How can a binder grip a surface where oily side chains and exposed backbone lie among lysines and an arginine? That is the problem posed by this site on a YbaK/aminoacyl-tRNA synthetase-associated domain-containing protein from an unclassified member of the Microgenomates group.

Target sequence: MEGKPPSARELDKKGILYKLVSHLNSAHTAEEAAREIGLRLGQIVKSLLVEGHRHPPILVLVPGDKKIHFGKLGKILGDKSVFLCSPERTLEVTGYPVGIVTPFGLKTQLPIIIEEIVLEKDEVAVSSGTWGFEIVLSVNELKKATEAKIALFTK

Starting nanobody: DVQLVESGGGLVQPGGSLRLSCAYSGSGFSTAIFDWYRQAPGKERELVAGISRSLIPGADSTNYADSVKGRFTISRDSAKNTVYLQMNSLKPEDTAVYYCNAGRWDDDELYEYWGQGTQVTVSS

Every structure here is predicted, and every binding outcome is computed from those structures rather than measured. Numbering runs sequentially along each chain, not by an antibody scheme. Each design is built from and compared with the incumbent, the best so far.

## Design 1

Does Leu55Phe with Tyr111His improve binding?

Prediction: Yes, an improvement, and both carry forward. In CDR2, Leu55 rests against target Lys75 and Ile76. The larger phenylalanine keeps a backbone hydrogen bond to Ile76 and reaches target Ile113, Lys149, Ile150 and Ala151, a largely nonpolar patch suited to a ring. Binder position 111 makes no lasting contact either way, though this pairing cannot separate the two effects.

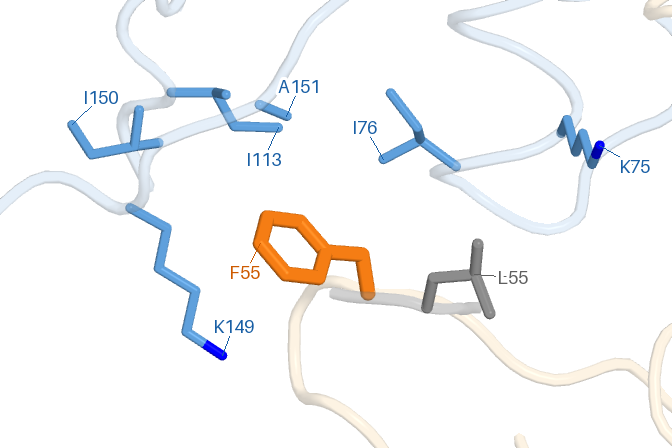
Leu55Phe, old side chain gray and new orange, with target residues including Ile76, Ile113 and Lys149 in blue. Dashes in these pictures mark polar contacts in a single prediction; only those that persist from model to model count as bonds in the text.

## Design 2

Is Ser54Asp an advance on the incumbent?

Prediction: No, a large step backward. Binder Ser54 hydrogen-bonds to target His55 and the Leu77 backbone, whereas aspartate only grazes them. Neighboring Phe55 also loses its bond to target Lys149, suggesting that the disturbance spreads along the loop.

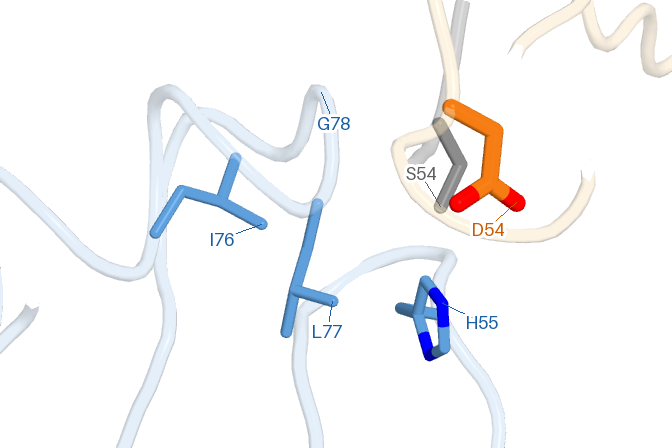
Ser54Asp beside target His55, Ile76 and Leu77.

## Design 3

After Asp35Gly and Gly103Ser, does the nanobody bind more or less avidly?

Prediction: Far less avidly. Binder Asp35 forms a salt bridge with target Lys80, which Gly103 just brushes. The variant cannot be placed reliably. Losing the charge pair is a plausible cause, but the serine may contribute.

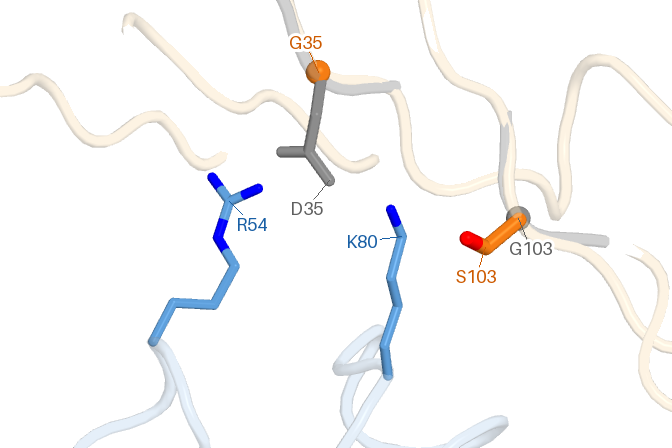
Asp35Gly and Gly103Ser overlaid on the earlier pose, near target Arg54 and Lys80.

## Design 4

Do Ile33Leu and Glu112Lys make a weaker binder?

Prediction: Yes, much weaker. Binder Ile33 lies against target Gly78, Asp79 and Lys80, and Glu112 pairs with that lysine's charge. No dependable complex emerges for the variant. Charge repulsion could be responsible, as could leucine's different branching.

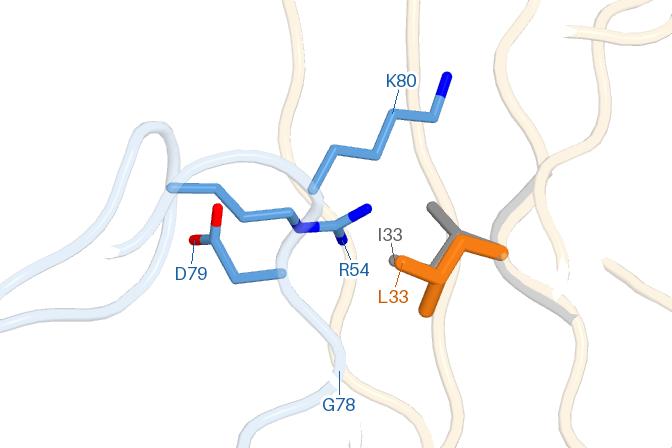
Ile33Leu overlaid on the earlier pose, near target Gly78, Asp79 and Lys80.

## Design 5

Does Arg53Tyr hurt or help binding?

Prediction: It helps, and joins the incumbent. Both side chains only skim target Ile76, Leu77 and Gly78, so direct contacts do not explain the gain. Binder Ile56 adds packing against target His55 and Leu77. Perhaps the loop settles better, or shedding a positive charge suits this basic surface.

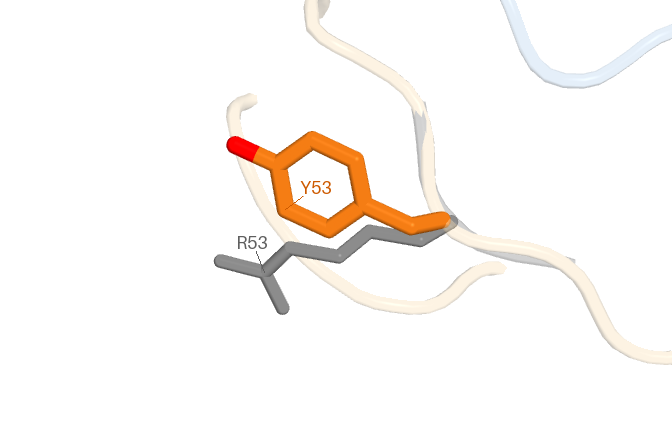
Arg53Tyr, with no target residue near enough to draw.

## Design 6

Does Ser54Pro bring about stronger binding?

Prediction: No, binding weakens sharply. Serine's hydrogen bonds to target His55 and Leu77 disappear, as does the backbone bond from binder Phe55 to target Ile76. Proline donates no hydrogen bond and restricts the backbone, probably distorting the loop.

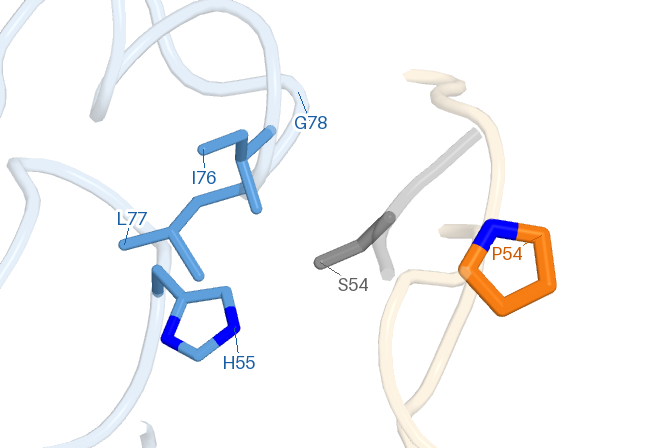
Ser54Pro beside target His55, Ile76 and Leu77.

## Design 7

Does Phe55Leu represent an improvement?

Prediction: No, a large regression. Phenylalanine spans the target patch from Ile76 to Ala151, while leucine here scarcely reaches Ile76. This reversal leaves binder His111 in place, so it isolates the value of the aromatic side chain.

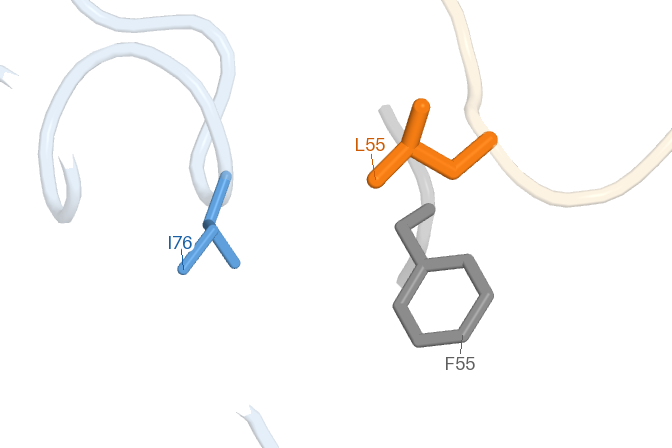
Phe55Leu near target Ile76, with the old binder overlaid on the new pose.

## Design 8

Is Phe34Met with Ser52Arg an improvement on the incumbent?

Prediction: No, a long step backward. Binder Ser52 hydrogen-bonds to the target's Gly78 backbone. Arginine bonds to the target's Arg54 backbone instead, and binder Phe55 loses contact with target Ile113. The longer side chain may displace CDR2, although Met34, which loses a faint contact with target Arg54, could also matter.

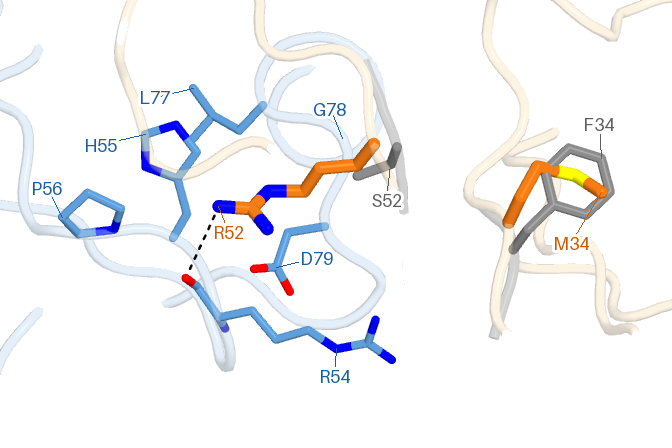
Ser52Arg and Phe34Met with target Arg54, His55 and Gly78.

## Design 9

After Gly50Leu and Ile56Glu, is binding more or less avid?

Prediction: Much less avid. Binder Ile56 nestles among target residues including Leu77, Pro111 and Ile113, whereas glutamate finds no stable partner, plausibly because burying a charge there is costly. Leu50 presses on target Arg54, which glycine hardly meets, and may share the blame.

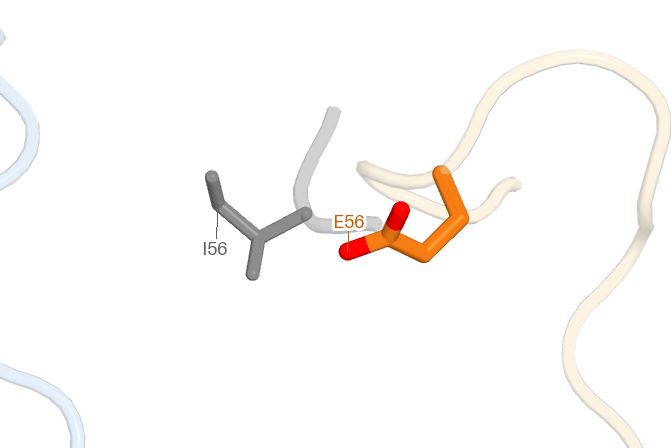
Ile56Glu, with the old binder overlaid on the new pose and no target residue near enough to draw.

## Design 10

Do Gly50Thr and Gly103Leu weaken the binder?

Prediction: Yes, greatly. The glycines lightly touch target Arg54 and Lys80 respectively, and the variant has no trustworthy placement. Added bulk at either position may crowd the interface.

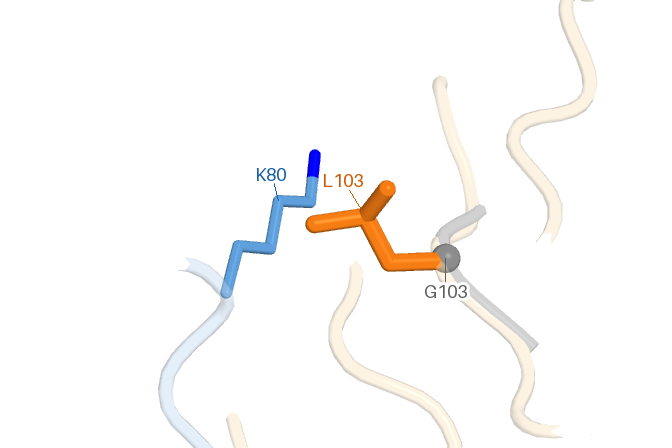
Gly103Leu overlaid on the earlier pose, near target Lys80.

## Design 11

Does Gly103Arg hurt or help?

Prediction: It hurts badly. Glycine sits at the edge of target Lys80, and with arginine the binding geometry becomes uncertain. A long, positive side chain probably fits poorly beside that lysine.

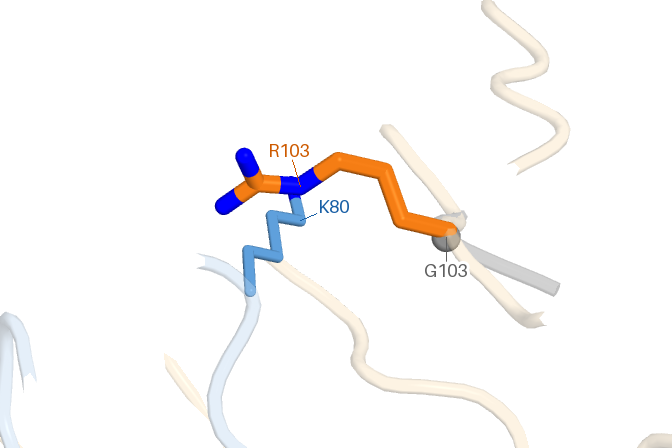
Gly103Arg overlaid on the earlier pose, near target Lys80.

## Design 12

Do Ser54Asp and Gly103Ala bring about stronger binding than the incumbent's?

Prediction: Yes, stronger binding results, and both are kept. Alanine's methyl group meets target Lys80 more fully than glycine does. Asp54 retains a hydrogen bond to target His55 but gives up serine's bond to Leu77, while binder Ile56 gains contact with target Ile58 and a backbone bond to Lys149.

Ser54Asp alone fares poorly in Design 2, so context seems to matter. Ala103 may compensate, but the binder now also carries Tyr53, and no single substitution can take the credit.

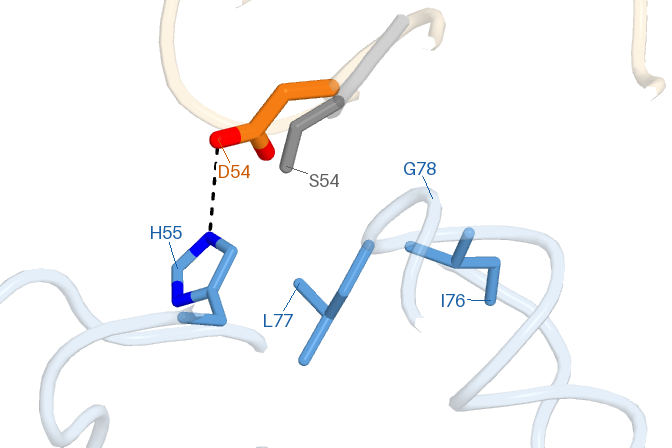
Ser54Asp with target His55, Leu77 and Gly78.

## Design 13

Does Tyr53Asn with Ile56Trp improve binding?

Prediction: No, a severe regression. Binder Tyr53 makes only glancing contacts, while Ile56 fits against target Ile58, Leu77, Pro111 and Ile113. The variant yields no credible arrangement. Tryptophan may be too large there, though losing tyrosine could also cost.

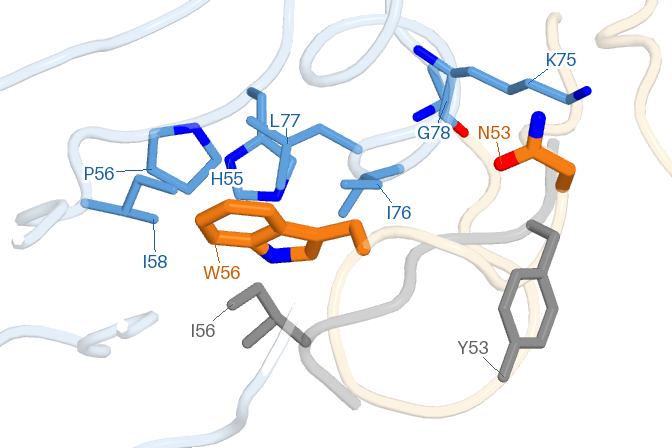
Ile56Trp and Tyr53Asn overlaid on the earlier pose, near target Ile58, Ile76 and Leu77.

## Design 14

Is Phe55Leu with Asp108Asn an advance on the incumbent?

Prediction: No, a major step backward. The nanobody shifts, and Leu55 leaves the patch that phenylalanine covers. Binder Asp108 hydrogen-bonds to target His69, whereas asparagine leans on target Lys72. The loss echoes Design 7, leaving the effect of Asn108 unresolved.

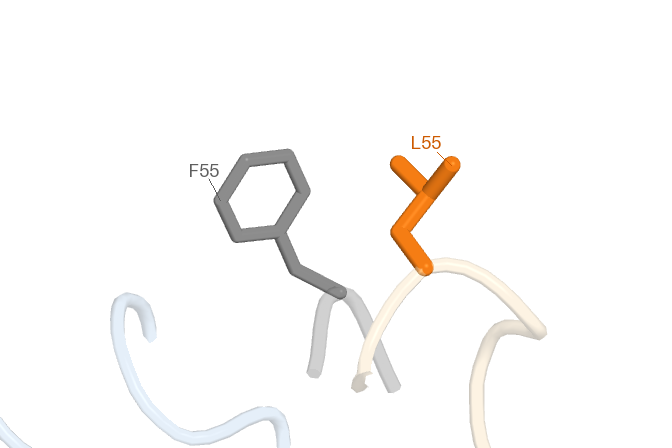
Phe55Leu, with the old binder overlaid on the new pose and no target residue near enough to draw.

## Design 15

After Ser52Ile and Asp54Gly, does the nanobody bind more or less avidly?

Prediction: Far less avidly. Neither replacement has a polar side chain, and the hydrogen bonds to target Gly78 and His55 vanish. Binder Phe55 also loses its backbone bonds to target Ile76 and Lys149, suggesting that one or both original residues help position the loop.

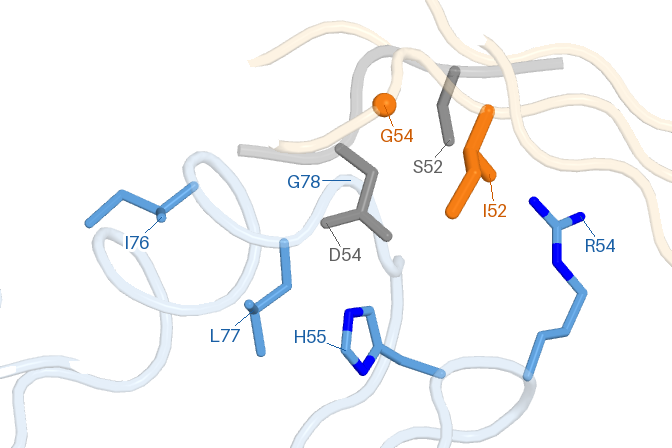
Ser52Ile and Asp54Gly with target Arg54, His55 and Gly78.

## Design 16

Does Asp35Tyr make a weaker binder?

Prediction: Yes, far weaker. In this incumbent, Asp35 forms salt bridges with both target Arg54 and Lys80. The variant cannot be positioned with confidence, probably because a bulky neutral ring cannot replace those charge pairs.

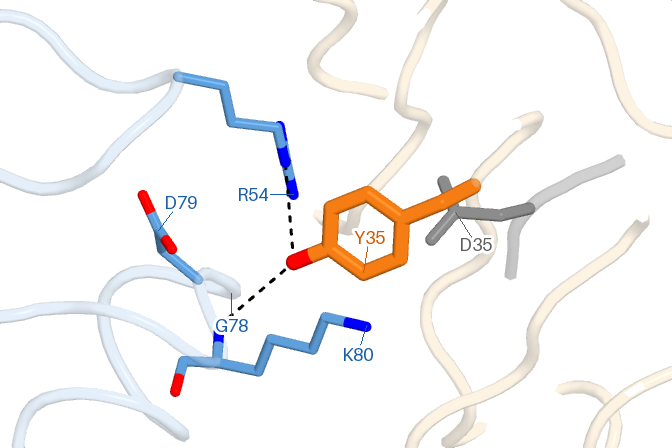
Asp35Tyr with target Arg54, Asp79 and Lys80.

## Design 17

Does Asp35His hurt or help binding?

Prediction: It hurts greatly. Histidine, mostly neutral, is a poor stand-in for aspartate between target Arg54 and Lys80, and no reliable complex results. Every replacement tried here removes the negative charge, pointing to a shared cause.

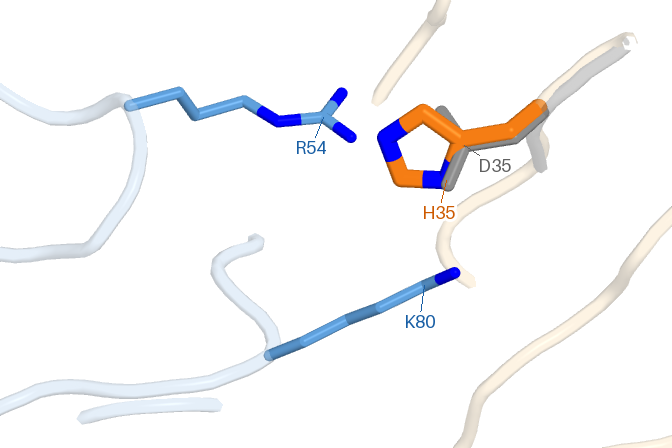
Asp35His overlaid on the earlier pose, near target Arg54 and Lys80.

## Design 18

Do Gly50Thr and Phe55Leu bring about stronger binding?

Prediction: No, binding weakens substantially. Thr50 meets target Arg54 more closely than glycine, but binder Asp35 loses its salt bridge to that arginine. Of phenylalanine's target partners, Leu55 keeps only Ile76. Losing the ring may suffice, as in Design 7, so threonine's share is unclear.

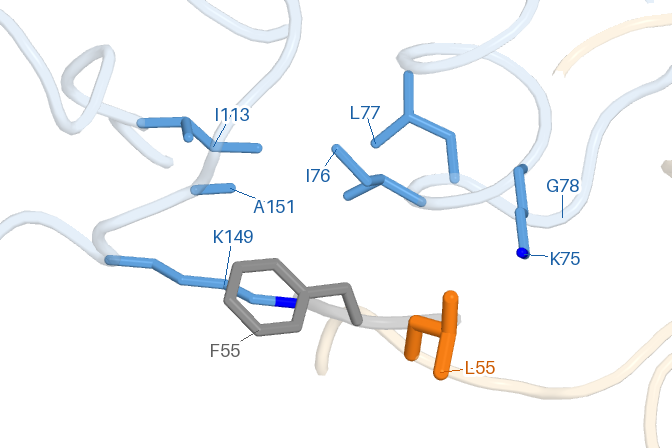
Phe55Leu with target Ile76, Ile113, Lys149 and Ala151.

## What the target wants

Design 12 is the overall best, predicted to bind far better than the start. It carries Arg53Tyr, Ser54Asp, Leu55Phe, Gly103Ala and Tyr111His.

Final sequence: DVQLVESGGGLVQPGGSLRLSCAYSGSGFSTAIFDWYRQAPGKERELVAGISYDFIPGADSTNYADSVKGRFTISRDSAKNTVYLQMNSLKPEDTAVYYCNAARWDDDELHEYWGQGTQVTVSS

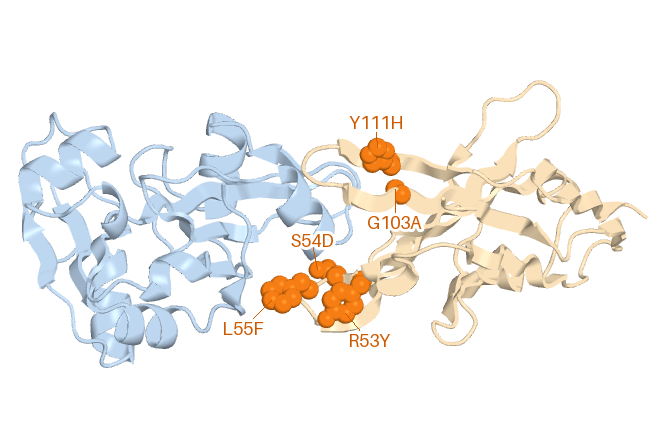
The final complex, target pale blue and binder pale orange, with side chains that differ from the start as orange spheres.

The predictions favor a binder with two anchors. One is hydrophobic: an aromatic Phe55 and a medium-sized aliphatic Ile56 cover the target's nonpolar patch and add backbone hydrogen bonds. Small polar residues support this loop, with serine at binder position 52 and serine or, depending on context, aspartate at 54. Tyrosine is preferred to arginine at 53.

The other anchor is electrostatic: binder Asp35 pairs with target Arg54 and Lys80, while binder Ile33, Glu112 and a small Ala103 surround that lysine.

The predictions argue against removing the binder's acid at 35, shrinking Phe55 to leucine, or placing proline at 54 or arginine at 103. Bulk at 50 or 52, glutamate or tryptophan at 56, and lysine at 112 also look unfavorable, though that evidence comes only from paired substitutions.